The target was a flavodoxin family protein from Campylobacteraceae. Its binding site combined helical surfaces and neighbouring loops, with nonpolar side chains lying among several lysines and arginines.

Target sequence: MKNLVLYDSLTGNTKKVANAIASSLNCDIKGIDEKLNLDDYERVIFGFFVDKGLMSQKAKDIAIKIKDKKVGIFFTLGAEPNSQHADKCKARARDFFEKNSNLVEEIFCSQGAIDPKLIEKMKQIAQNSGQTIEPKREARWSEAASHPDENDLKNAVKAFAKFR

Starting minibinder, 77 residues: NNYSSVEEIPDEPVKKLAKFYDVPDYENLSASELREKLIEIFLGFSDDLYVLILDMFEGTPVEKLITLLWNKAKELR

This is the structural model for those sequences.
Amino acid sequence: MKNLVLYDSLTGNTKKVANAIASSLNCDIKGIDEKLNLDDYERVIFGFFVDKGLMSQKAKDIAIKIKDKKVGIFFTLGAEPNSQHADKCKARARDFFEKNSNLVEEIFCSQGAIDPKLIEKMKQIAQNSGQTIEPKREARWSEAASHPDENDLKNAVKAFAKFR
Amino acid sequence: NNYSSVEEIPDEPVKKLAKFYDVPDYENLSASELREKLIEIFLGFSDDLYVLILDMFEGTPVEKLITLLWNKAKELR
């Protein structure tokens, strides 16, 4: 089975996950901006960062070309992988590829680092709204800055190990 | 939370949201103008910022208002 990891990464979060998967499968890896012949591959493992609840428009323009293939999906977002937001993103991603006659064989979500400037902005919004940031919430936000971590990469490798 | 669209959000919650997001000159704008400004602001938000906002307002009446604005902004993309 000839596999391709194909990814779109803005801040490096998705690229880290993509590299871990491709290294584990010993398969080709390409960014969406690279020259690509999809006919060379029986399976595409498509990775993206979440933008407005799914992938970027640039990523969509490439992903729509994936038809009648076996597909794995992974994505990165600031939310925890088991959150409702992550679940909604998983559902949208599955629907996008299945509508294009693909067989979705796996979906994986990894938490990615949140830009510290966004945490500063959220603190400003909280102040303007009269809300107090609870210590547990601030701890979650600080911990999110360390992702994707070594455990996230190990989990991604495990999720796609069946494609070896 | 008897409303299902941004257009149905009552004027007072709209003004409060405009203050939360520091809409310039919000005191002098109509509720209709403020709804448009808020949609523009949410259109510029990354998903990561949206996640932080949902986490902050989880379980509050404001959560639904934020969700309506986010869904409207997604439609406009």

Every structure and outcome here came from a structure prediction model, and binding was never measured.

In the starting complex, binder helix 3 made most of the contacts. Its L52 and M56 lay against a patch that included target M122 and W141, its D55 paired with target R137 and R140, and its D47 sat between target H85 and the loop carrying target K52. Binder helices 1 and 4 flanked the site. Each mutant was made from, and compared with, the template, meaning the best design up to that point.

Changing M to D at position 56 gave a mutant that scored below the template. Binder M56 had rested against target M122, A126, Q131, I133, R137 and W141. The model could not place the mutant reliably, so its contacts were unknown. A short, charged side chain was probably a poor substitute for methionine in these largely nonpolar surroundings, and M56 stayed.

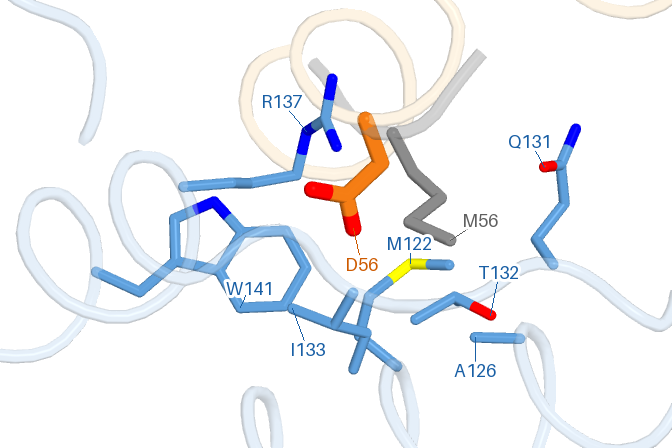
M to D at position 56, overlaid on the template pose, with the old side chain gray, the new one orange, and target residues including M122, I133 and W141 blue. These views use one predicted model apiece and draw its polar contacts as dashes; the text follows the consensus of the predictions, so the two can differ.

With D to R at position 47, the binder was predicted to bind worse. Binder D47 had hydrogen bonded to target H85 and to the backbone of target K52 and G53. This mutant also lacked a dependable pose. Arginine might have complemented nearby target D51, but it was plausibly too long for the space. The change was dropped.

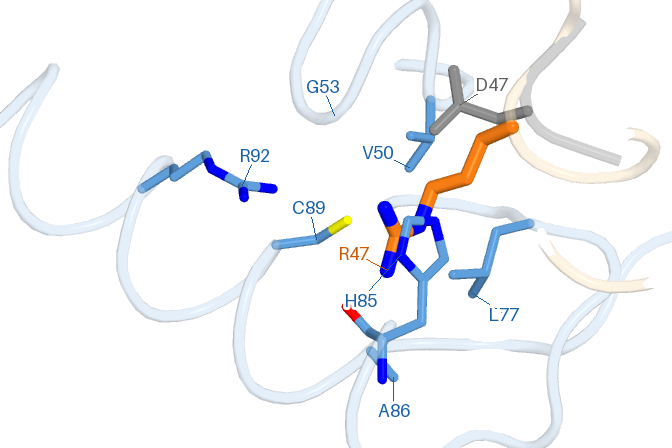
D to R at position 47, overlaid on the template pose, near target V50, G53, H85 and R92.

A double mutant, Y to W at position 21 and V to L at position 51, scored about level with the template. Binder Y21 in helix 1 had touched target I125, and binder V51 in helix 3 had touched target A79 and H85. Both changes added nonpolar bulk, but the pose was too uncertain to show how it was accommodated. Neither was carried forward.

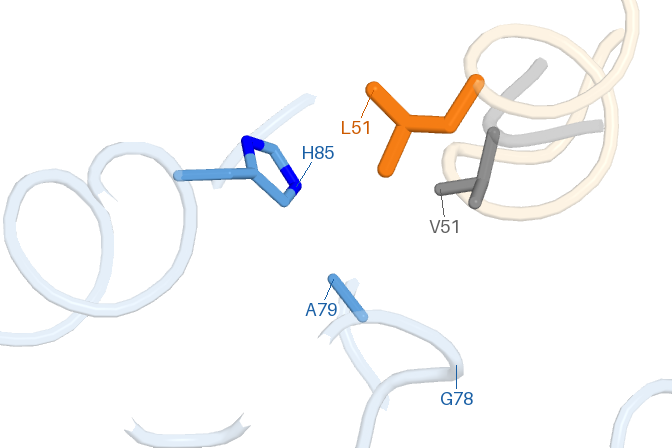
V to L at position 51, beside target G78, A79 and H85.

Predicted affinity increased with R to Q at position 77, the binder's C-terminus. The arginine had formed a salt bridge with target D51, but it also held a positive charge close to target K52. Glutamine kept the contact with that lysine and carried no charge. Relief of the repulsion apparently outweighed the lost salt bridge. This mutant became the template.

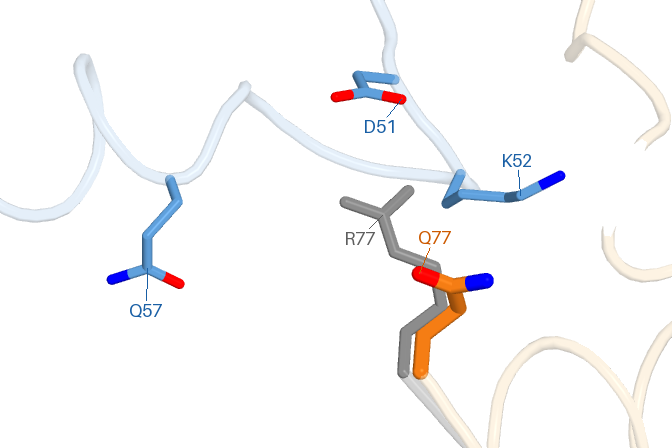
R to Q at position 77, with target D51, K52 and Q57.

The mutant with K to F at position 74 scored far above the template. The lysine, in helix 4, had touched target K52 and sat near the like charge of target R92. Phenylalanine settled against target G53, H85, K88 and R92, and its backbone accepted a hydrogen bond from R92. The gain probably came from both removing a repulsion and adding a ring, since the long stems of lysine and arginine offer nonpolar surface despite their charged tips. Across the interface, binder F20 gained contacts with target M122, I125 and A126. F74 was carried forward.

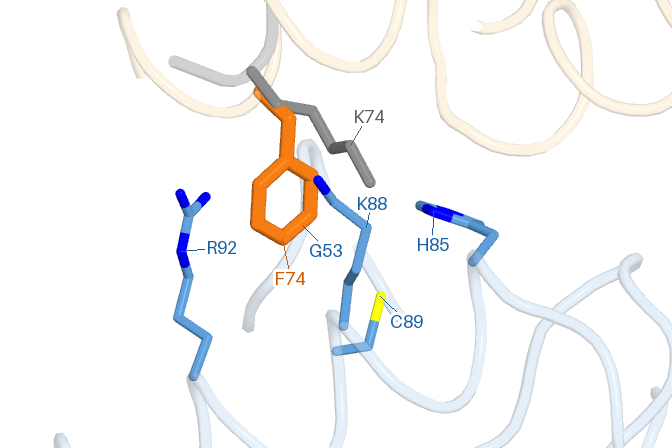
K to F at position 74, with the earlier binder overlaid on the new pose, among target G53, H85, K88 and R92.

Changing N to D at position 71 made the design more likely to bind, by the model. The asparagine, also in helix 4, had only grazed target Q84 and K88, whereas aspartate formed salt bridges with target K88 and R92. The two side chains are nearly the same size, which pointed to charge complementarity as the cause. Binder D47 lost its contacts with target K52, while binder W70 gained one. D71 joined the template.

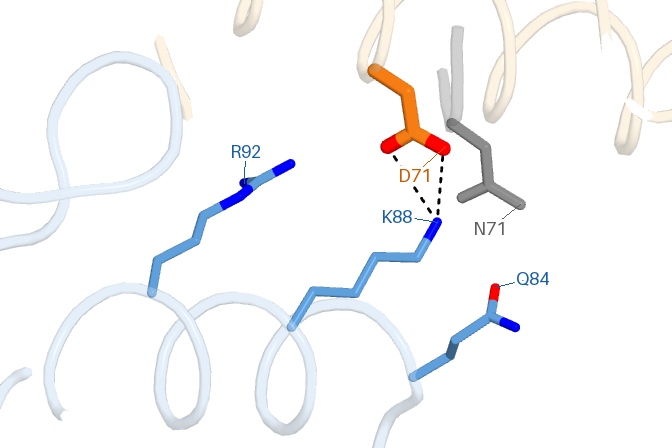
N to D at position 71, facing target Q84, K88 and R92.

Predicted affinity decreased with M to E at position 56. In this template, the methionine lay against target M122, I133 and W141. Glutamate exchanged those contacts for a hydrogen bond to target Q131 and a salt bridge with target R137. Both acidic replacements had now scored below methionine, suggesting that polar contacts did not repay the loss of nonpolar packing here. The template was unchanged.

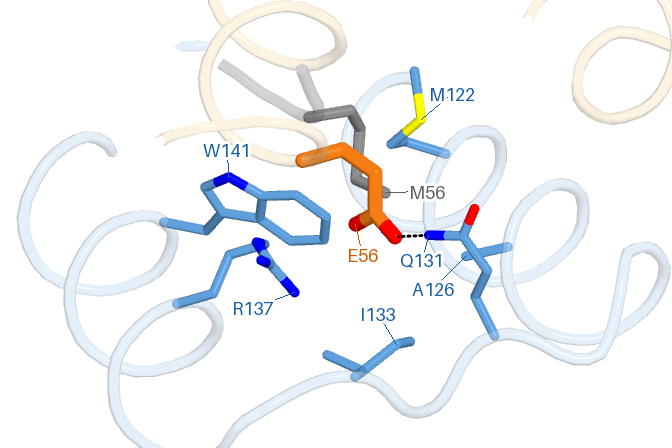
M to E at position 56, surrounded by target M122, Q131, I133, R137 and W141.

A mutant with D to P at position 71 was predicted to bind far worse. The salt bridges to target K88 and R92 disappeared, and proline made no lasting contact in their place. Binder F74 also lost its packing against target R92. Proline lacks the backbone hydrogen needed for helical hydrogen bonding, so it may have disturbed helix 4 as well as removing the charge. D71 was retained.

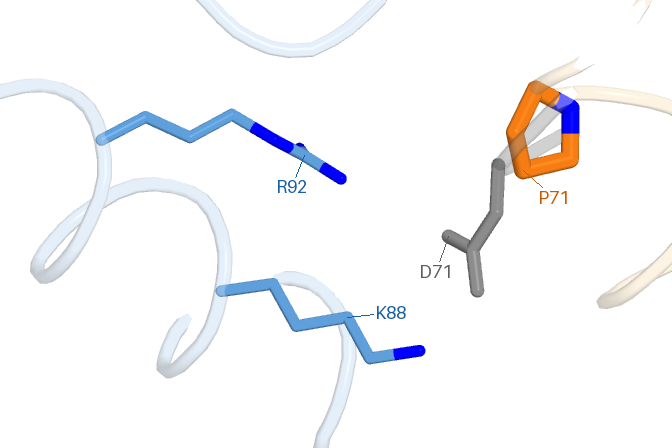
D to P at position 71, opposite target K88 and R92.

Changing D to N at position 55 left the design less likely to bind, by the model. The aspartate had lain against target R137, R140 and W141, with a salt bridge to R140 and a hydrogen bond to W141. Asparagine kept the backbone hydrogen bond to target R137 and hydrogen bonded to R140, but lost the packing, the charge pairing and the bond to W141. This mutant alone could not show which loss mattered, and it was set aside.

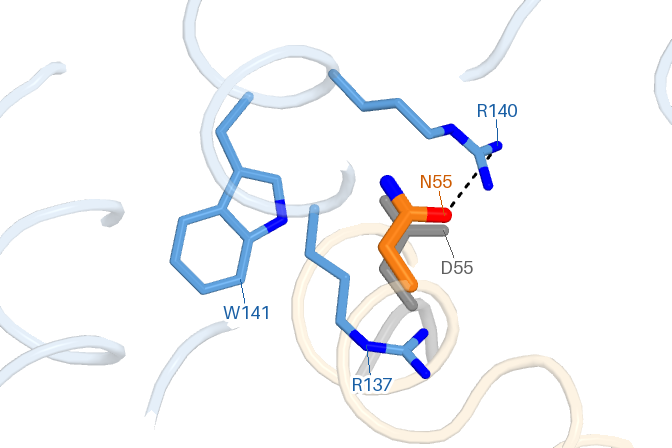
D to N at position 55, with target R137, R140 and W141.

Predicted affinity was essentially unchanged by E to A at position 58, in the loop after helix 3. The glutamate had formed a salt bridge with target R140, while alanine only brushed target R137. That bridge seemed to contribute little, perhaps because binder D55 already paired with the same arginine. The template kept E58.

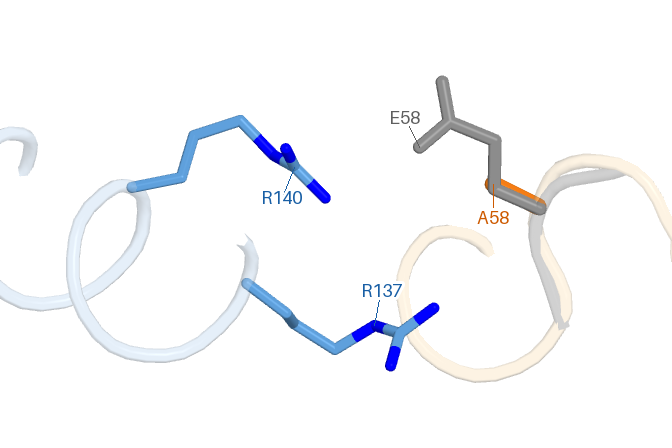
E to A at position 58, near target R137 and R140.

The mutant with D to Y at position 55 scored about the same as the template. Tyrosine gave up the salt bridge but still lay against target R140 and W141 and kept the backbone hydrogen bond to target R137. Binder V51 and L52 also gained contacts. Read alongside the asparagine mutant, this suggested that the charge was dispensable if the side chain maintained packing on the target's arginine and tryptophan. D55 remained in place.

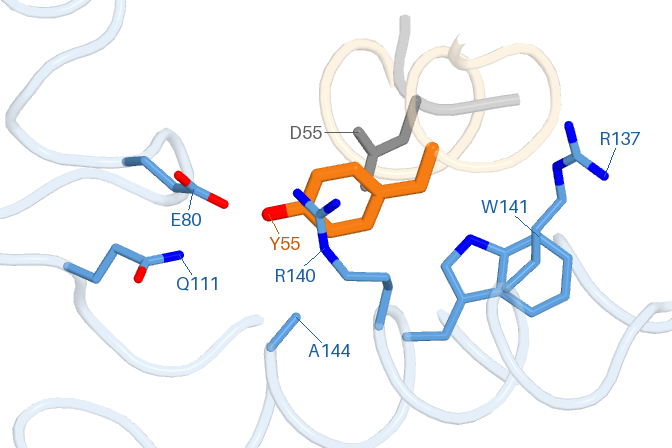
D to Y at position 55, with target residues including R137, R140 and W141.

With D to S at position 47, the design was about as likely to bind as the template, by the model. Serine preserved the contact with target V50 and the hydrogen bond to target H85. The bond to the target G53 backbone was lost, and a backbone hydrogen bond with target D51 appeared. Given the earlier arginine result, a small side chain able to hydrogen bond seemed to matter more than negative charge. The change was not adopted.

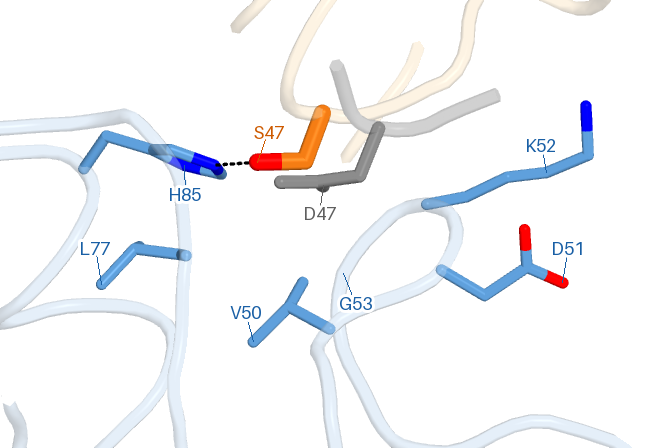
D to S at position 47, beside target V50, D51, G53 and H85.

The combination of L to E at position 49 and W to Y at position 70 was predicted to bind better. In helix 3, the leucine had made only glancing contact with target L118 and M122, whereas glutamate lay along L118 and formed a salt bridge with target K121. In helix 4, tyrosine kept the tryptophan's contacts with target K52 and H85 and added a hydrogen bond to the target G53 backbone. Each change added a polar interaction without sacrificing packing, but neither was tested alone, so the credit could not be divided. Both entered the template.

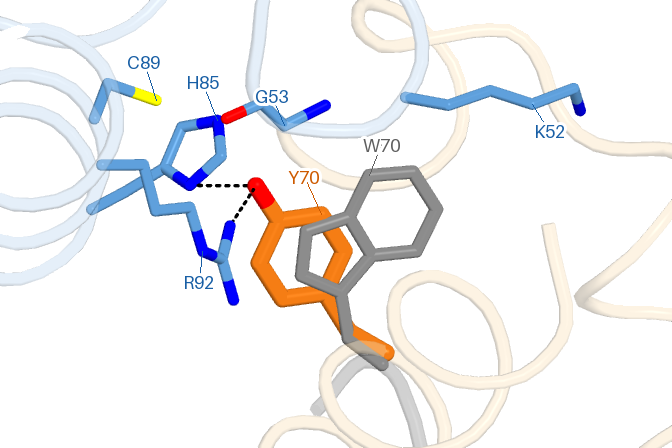
W to Y at position 70, near target K52, G53 and H85.

Predicted affinity decreased sharply with Y to R at position 50 and V to A at position 51, both in helix 3. The tyrosine had no persistent target contact in this template, and arginine scarcely reached target H85. The valine had touched target G78 and A79, while alanine touched A79 and H85. Farther away, binder F20 lost contact with target M122, A126 and Q131. The local contacts did not readily explain so large a drop. Reduced bulk at position 51 or added positive charge near a basic surface could have contributed, and both changes were discarded.

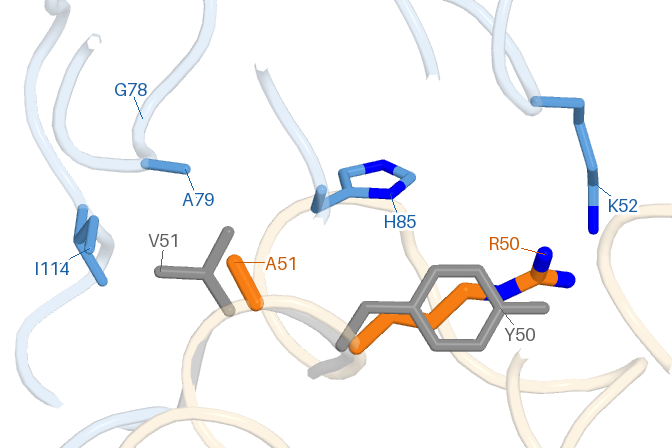
Y to R at position 50 and V to A at position 51, with target K52, G78, A79, H85 and I114.

The mutant with L to E at position 52 scored far below the template. Binder L52 had nestled among target I114, L118, I119, M122 and W141. Glutamate reached target R140 for a salt bridge and hydrogen bonded to W141, but no longer touched I114, L118 or I119. Binder D48 also lost its hold on target I114 and D115. The likely cost was twofold: a nonpolar pocket was left partly empty, and a carboxylate was partly withdrawn from water. L52 stayed.

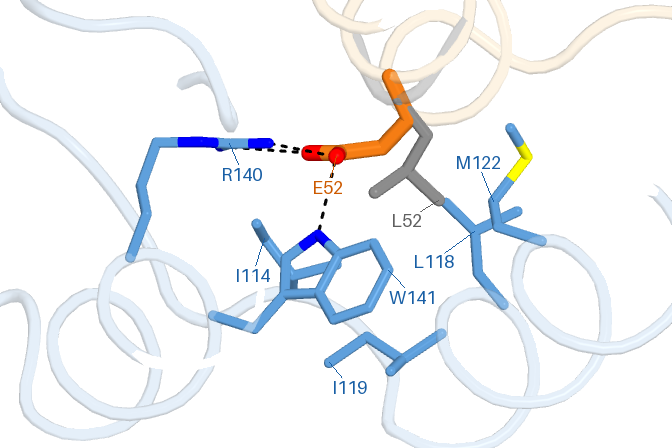
L to E at position 52, among target I114, L118, I119, M122, R140 and W141.

Changing F to V at position 45 made little difference to predicted binding. This residue, in the loop before helix 3, had met target K52 through a backbone hydrogen bond rather than through its ring. Valine made only marginal contact with that lysine, so neither the ring nor the bond appeared essential. The template kept F45.

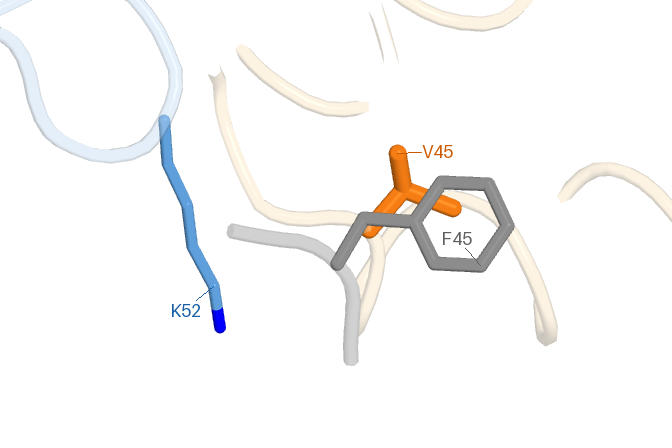
F to V at position 45, next to target K52.

A mutant carrying D to M at position 48 and D to E at position 55 scored on a par with the template. Binder D48 in helix 3 had touched target I114 and hydrogen bonded to the target D115 backbone. Methionine traded that bond for packing against target D115 and L118. Glutamate at position 55 reproduced the aspartate's contacts with target R137, R140 and W141, although binder E58 lost its salt bridge. The changes may each have been neutral or may have offset one another, and neither was kept.

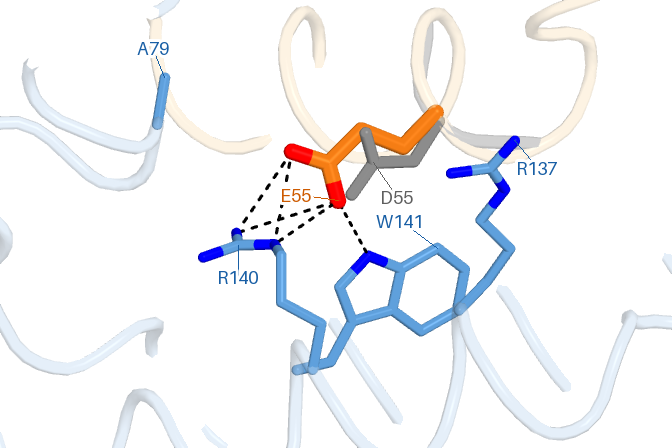
D to E at position 55, with target A79, R137, R140 and W141.

The best design overall carried five changes: L to E at position 49, W to Y at position 70, N to D at position 71, K to F at position 74 and R to Q at position 77. It scored far above the starting binder, and its interface was predicted with confidence.

Final sequence: NNYSSVEEIPDEPVKKLAKFYDVPDYENLSASELREKLIEIFLGFSDDEYVLILDMFEGTPVEKLITLLYDKAFELQ

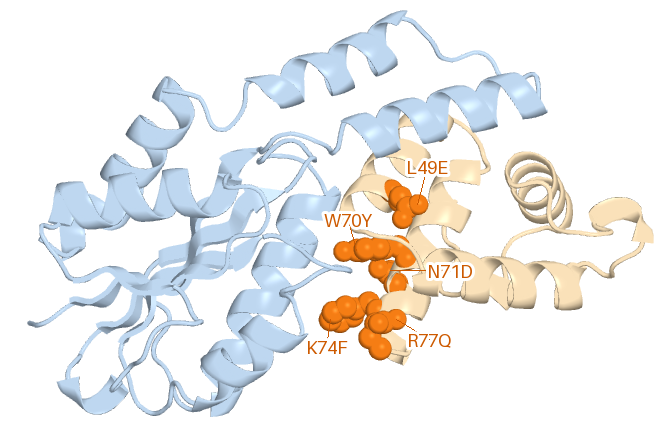
The whole final complex, with the target pale blue, the binder pale orange, and the side chains that differ from the start as orange spheres.

Taken together, the predictions favored a binder with a nonpolar centre on helix 3: leucine at position 52 in the pocket formed by target I114, L118, I119, M122 and W141, and methionine at position 56 beside it. Binder position 55 suited a side chain that packed against target R140 and W141, and position 47 a small hydrogen bonding partner for target H85. On helix 4, the model preferred phenylalanine at position 74 and aspartate at position 71, facing target K88 and R92, with a neutral glutamine beyond them at position 77. Glutamate at position 49 and tyrosine at position 70 were favored as a pair, while loop positions 45 and 58 tolerated smaller side chains.

The predictions argued against acidic residues at binder positions 52 and 56, even when they formed salt bridges, and against positive charge at positions 47, 74 and 77. They also disfavored proline at position 71, asparagine at position 55, and the combination of arginine at position 50 with alanine at position 51.